# Reviewing a minibinder against a YkuS family protein

The target is a YkuS family protein from Alicyclobacillaceae, possibly a single domain of it. Its binding site combines hydrophobic side chains from strands and a helix with loops that offer acidic residues and exposed backbone.

Target sequence: MKAVAVEPGLTPVKEYLQRQGCQVVDMSSHMEPSVGAVVITGLDKNLMGMQSAIQQVPVISADGLSPEAVYDRVKDYLR

Starting binder, 78 residues: SNYLSKKAQRIVRIITGIGMLYADEKDRKKIEKLYEEFEKSGGSKKALRKIIKFFEKLGKEGKSPFKEMAKELKELLN

Folding the sequences together gives this model.
């Protein structure tokens, strides 16, 4: 089972993912190779510009999404 | 200015964090050290250039996706 890294400050998302049984870690300066997905507060143009190159580890913006919607987008990458 | 905005510093943090996930153990430790120098400097452009040069080196070695990440980091210097 792979972990999901979540940017600090997304407390409702982190709590929901934990309730679903996900292994949640804070996004930090020491990212471990066991991370299968990354959740951040929002995408900017730099992150959008490289998304096709980083598809193996999806980067999901939580902006405008419920915690449930975030889980739906990441769950298949954590297997 | 010799320093990035807080918005740009967040982008560096996210891209280097993603880079750590794609790197083998040796390269990951180097990325961590370079990012720590960037953070300690208060987000200096000088420290960012060191990160960019390392990502470019990895890209030249054919390690995906460091070429693309280096390109996006370089845009923050403008």

All structures and binding effects here are model predictions, so experiments might show something different.

The binder's first helix supplies most of the starting interface. Its I14, I15 and I18 lie against target M27, I40, L47, M50, I54 and V59, while its R10 and R13 pair with target E7. Helices 2 and 4 add flanking contacts. Each step modifies the running best, initially the starting design, and is compared with it.

## Step 1: I11L

I11L, in helix 1, has no expected effect on affinity. Leucine keeps the contact with target D44 and trades N46 for L47. Elsewhere, binder K7 gains a salt bridge to target D44 while hydrogen bonds to target H30 and N46 are lost, so the changes may cancel. I11 stays.

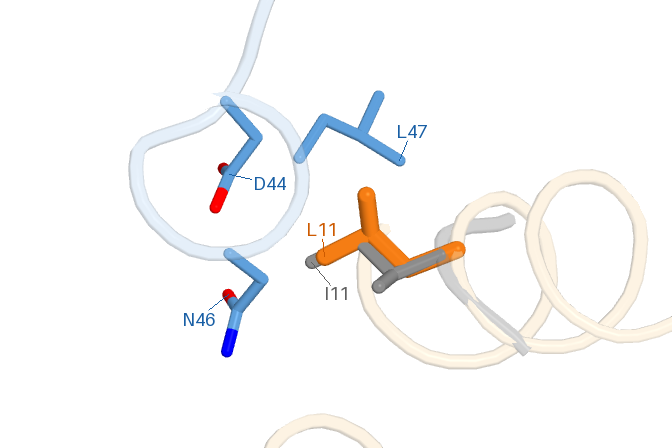
I11L beside target D44, N46 and L47, with the old side chain gray, the new one orange and target residues blue. The close-ups each come from a single predicted structure, whose polar contacts are dashed; only those that persist from model to model count as bonds in the text.

## Step 2: E75R

E75R, in helix 4, makes no real difference to predicted complex formation. Both side chains only graze target N46, probably too lightly for the charge reversal to matter. The running best is unchanged.

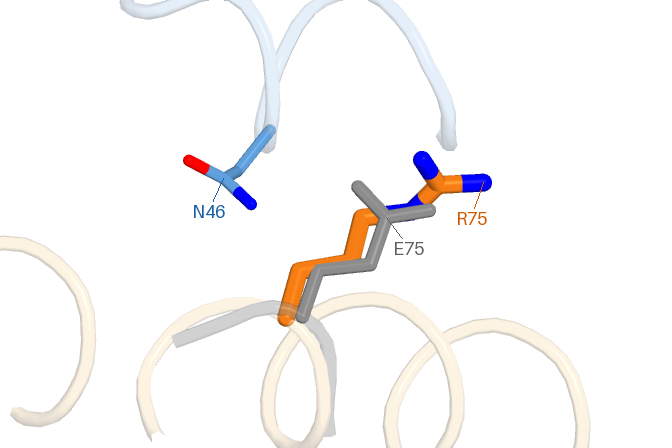
E75R near target N46.

## Step 3: S44A

For S44A, the computed verdict is neutral. Neither serine nor alanine makes lasting contact with the target from this binder loop, and the small shifts elsewhere bring no net benefit. S44 stays.

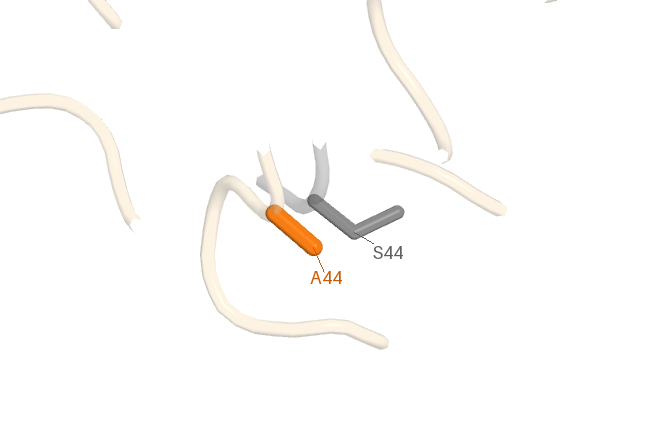
S44A, with no target residue near enough to draw.

## Step 4: I15R

With I15R in helix 1, the binder's hold is predicted to loosen sharply. Isoleucine rests against target L47 and M50, whereas the arginine variant cannot be placed reliably on the target. A likely cause is the cost of burying a long, charged side chain among hydrophobic ones. The substitution is dropped.

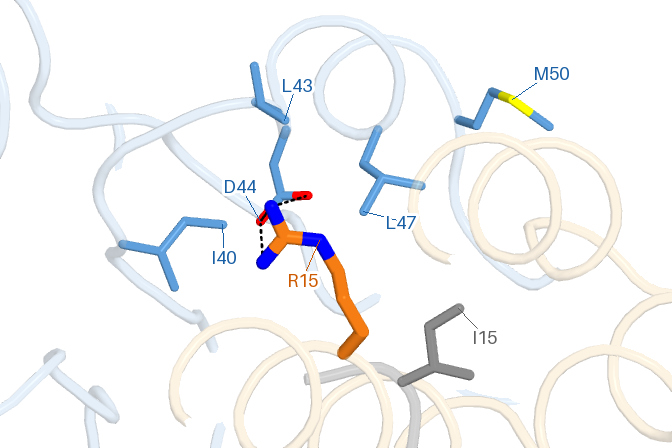
I15R with target I40, L43, D44, L47 and M50.

## Step 5: I14Y

The model suggests that I14Y leaves recognition of the target about the same. Tyrosine meets target M27, I40 and L47, as isoleucine does, so this helix 1 position seems to accept a ring without profiting from it. I14 stays.

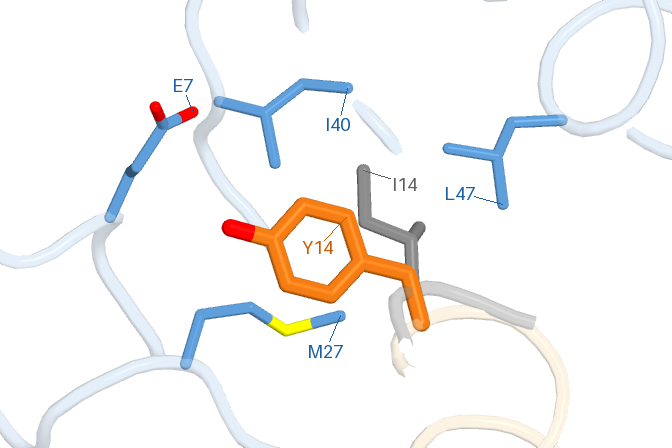
I14Y among target E7, M27, I40 and L47.

## Step 6: M20V, L21Q and E72N

No net effect on affinity is expected from M20V, L21Q and E72N together. In helix 1, the shorter V20 keeps target M31 but loses S29 and H30. Binder Q21 gives up target M31, stays against V35 and V57, and adds a hydrogen bond to the V35 backbone. In helix 4, N72 loses the side-chain hydrogen bond to target N46. Individual effects cannot be separated here, and the set is not kept.

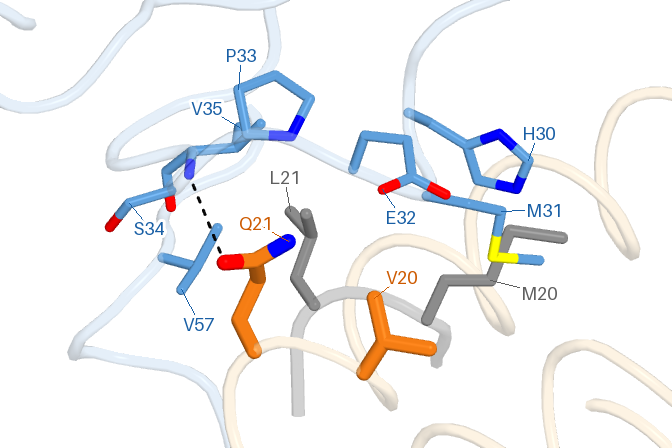
L21Q and M20V along target H30 to V35, with V57.

## Step 7: I18W, Y22L and Y35W

For I18W, Y22L and Y35W, the predicted consequence is a large loss in complex formation. Beforehand, binder I18 touches target I54 and V59, binder Y22 hydrogen-bonds to the backbone of target I54 and V57, and Y35 in helix 2 touches target S29. The variant has no dependable modelled position. Tryptophan may crowd the interface, and leucine lacks tyrosine's hydroxyl, but no single substitution can be blamed. All are dropped.

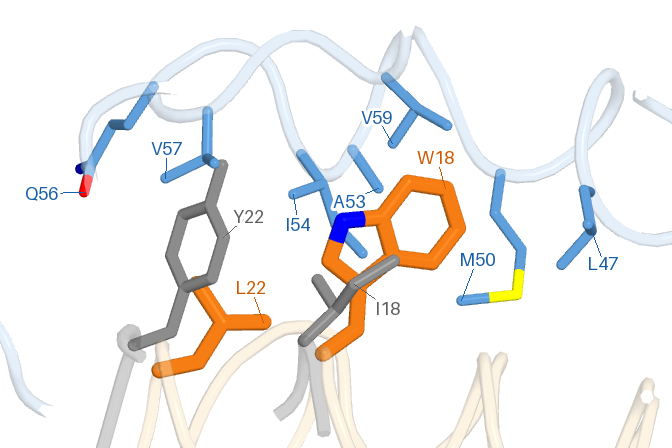
I18W and Y22L facing target L47, M50, A53, I54, Q56, V57 and V59.

## Step 8: I11T, G17W and M20Y

The computed verdict on I11T, G17W and M20Y, all in helix 1, is a gain. Binder T11 retains target D44 and N46 and adds a hydrogen bond to D44. Where glycine only skims target M31, W17 covers A5, V25, M27, M31 and E32 and hydrogen-bonds to the S28 backbone. Binder Y20 keeps target M31 and exchanges S29 and H30 for E32 and P33.

The rings plausibly bury surface that was left open, although the gain belongs to the set as a whole. This design becomes the running best.

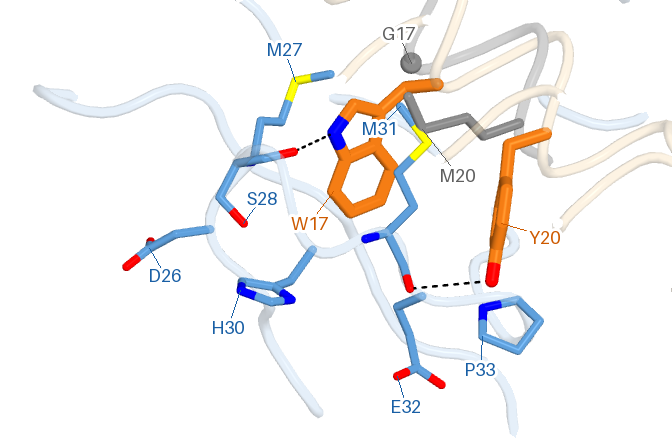
G17W and M20Y with target D26 to S28 and H30 to P33.

## Step 9: E72Q

With E72Q, the binder's predicted grip holds steady. Glutamine preserves the hydrogen bond to target N46 and contact with M50, though not G49, suggesting that this helix 4 position needs no charge. E72 stays.

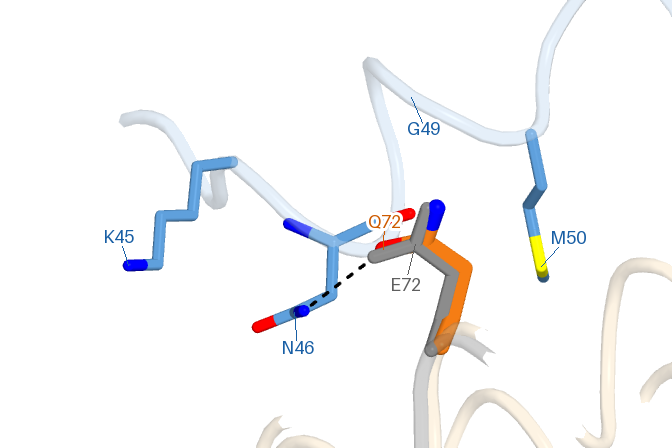
E72Q beside target K45, N46, G49 and M50.

## Step 10: E72G

According to the model, E72G has little bearing on recognition. Packing against target N46, G49 and M50 disappears, while glycine's backbone hydrogen-bonds to N46. The whole side chain appears dispensable, but removing it brings no advantage, and the running best stands.

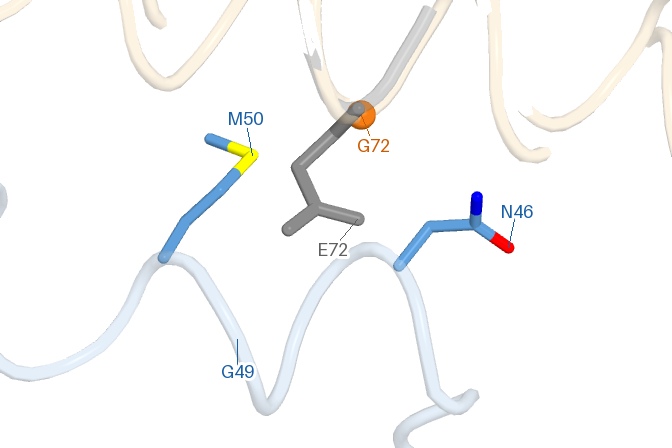
E72G beside target N46, G49 and M50.

## Step 11: Y35M

Y35M, in helix 2, is expected to leave affinity much as it is. Methionine keeps target M31 and loses S29, which suggests that the ring matters little on this flank. Y35 stays.

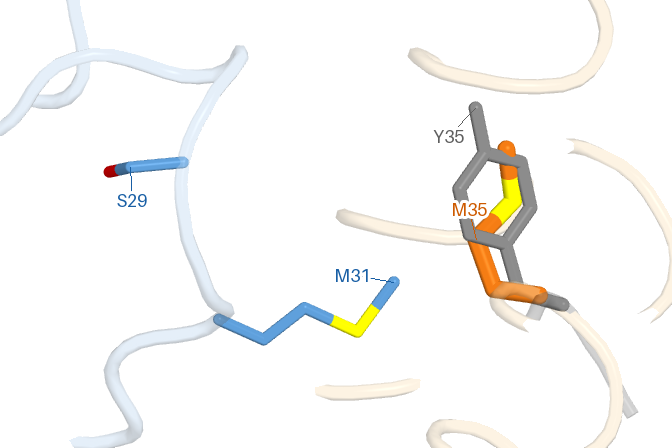
Y35M near target S29 and M31.

## Step 12: I15N

I15N brings a predicted loss in complex formation. Isoleucine sits against target M50, while asparagine only brushes D44, N46, L47 and M50. Together with I15R, this points to a need for hydrophobic packing here. I15 stays.

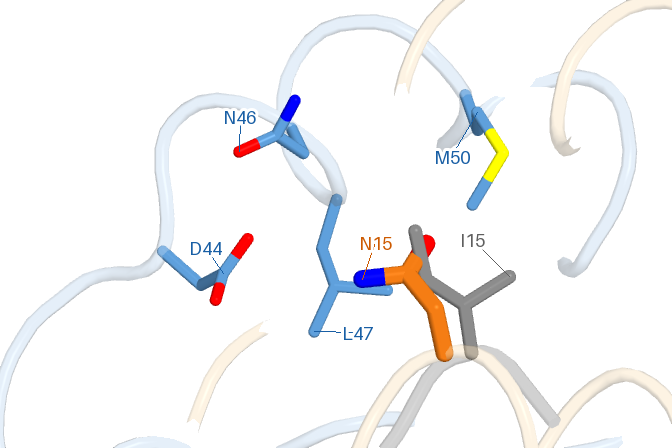
I15N with target D44, N46, L47 and M50.

## Step 13: Y20I

For Y20I, the computed verdict is a loss. Tyrosine spans target M31, E32 and P33, but isoleucine reaches only M31. Binder W17 also loses its contact with target E32 and its bond to the S28 backbone. In this design, the tyrosine ring seems both to cover the loop and to support its neighbour. Y20 stays.

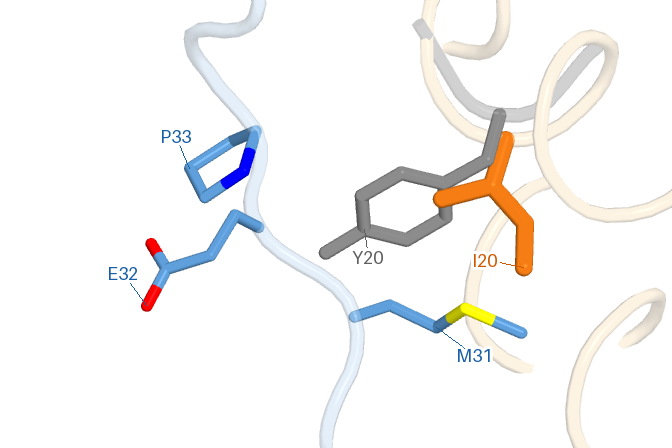
Y20I against target M31, E32 and P33.

## Step 14: E68W

With E68W in helix 4, the binder's hold is expected to loosen. Both side chains touch target A53. Elsewhere, binder R13 loses its salt bridge to target E7, and binder E39 gains a hydrogen bond to target S29. These contacts do not clearly explain the result, and the substitution is dropped.

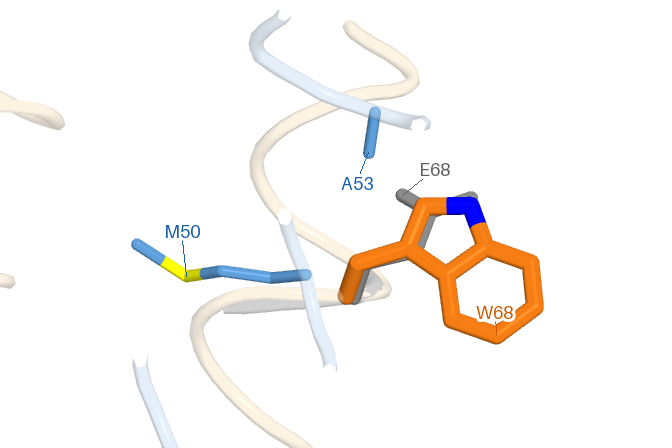
E68W near target M50 and A53.

## Step 15: L21Q

The model suggests that L21Q greatly enhances recognition. Leucine simply leans on target P33 and V35. Glutamine keeps both, adds V57, and hydrogen-bonds to the backbone of target E32, S34 and V35. Its amide can both donate and accept hydrogen bonds, which suits an exposed loop backbone.

The same substitution is part of the neutral set in step 6, where it bonds only to target V35. Binder W17 and Y20 may now hold the loop in a more receptive shape, or the other substitutions in that set may mask a benefit. This design becomes the running best.

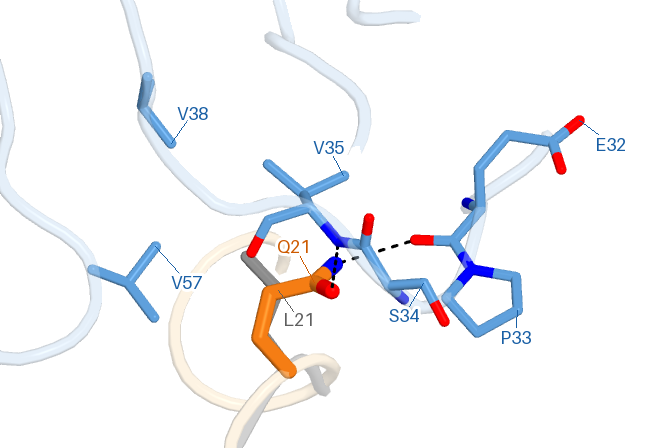
L21Q with target E32, P33, S34, V35, V38 and V57.

## Step 16: T16I

The expected effect of T16I on affinity is beneficial. From helix 1, threonine hardly reaches target M31, whereas isoleucine settles against it. The larger, nonpolar side chain probably helps enclose a methionine already bordered by binder W17, Y20 and Y35. The substitution is carried forward.

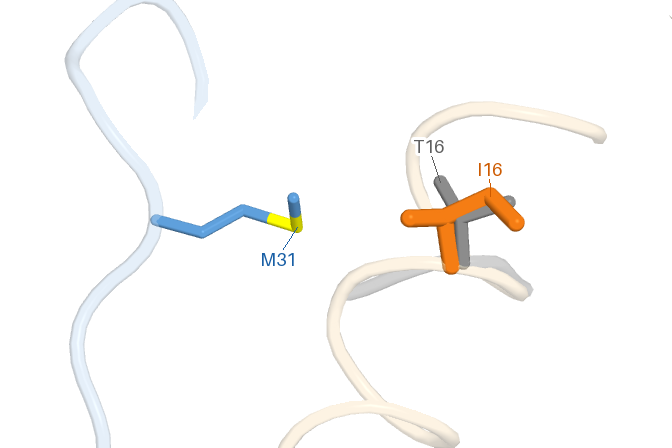
T16I beside target M31.

## The resulting design

The best design overall carries I11T, T16I, G17W, M20Y and L21Q. It is predicted to bind far better than the start, and its interface is modelled with confidence.

Final sequence: SNYLSKKAQRTVRIIIWIGYQYADEKDRKKIEKLYEEFEKSGGSKKALRKIIKFFEKLGKEGKSPFKEMAKELKELLN

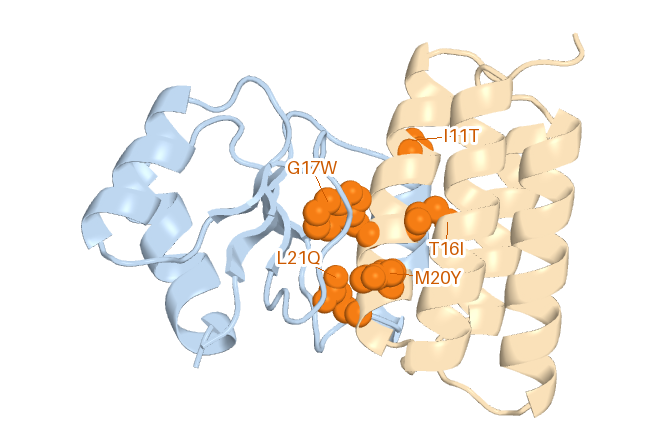
The final complex, with the target pale blue, the binder pale orange and side chains that differ from the start as orange spheres.

## What this target wants from a binder

The predictions favor a first helix that covers the target's hydrophobic surface and engages its loop from M31 to V35. On the binder, that means a nonpolar side chain at 16, an aromatic ring at 20 and glutamine at 21 to bond with the loop backbone. These work alongside W17, which reaches target A5 and V25, and T11, which bonds to target D44, although neither of those substitutions is tested alone.

Binder position 15 is best kept hydrophobic, while 14 accepts isoleucine or tyrosine. Binder I18 and Y22 are prudent to retain against target I54 to V57, though the evidence comes from a combined change. Binder R10 pairs with target E7 and D44 in the final model but is never varied.

The substitutions tried singly at binder positions 35, 44, 72 and 75 make little predicted difference. The changes to avoid are arginine or asparagine at 15, isoleucine in place of Y20, tryptophan at 68, and the combination of I18W, Y22L and Y35W.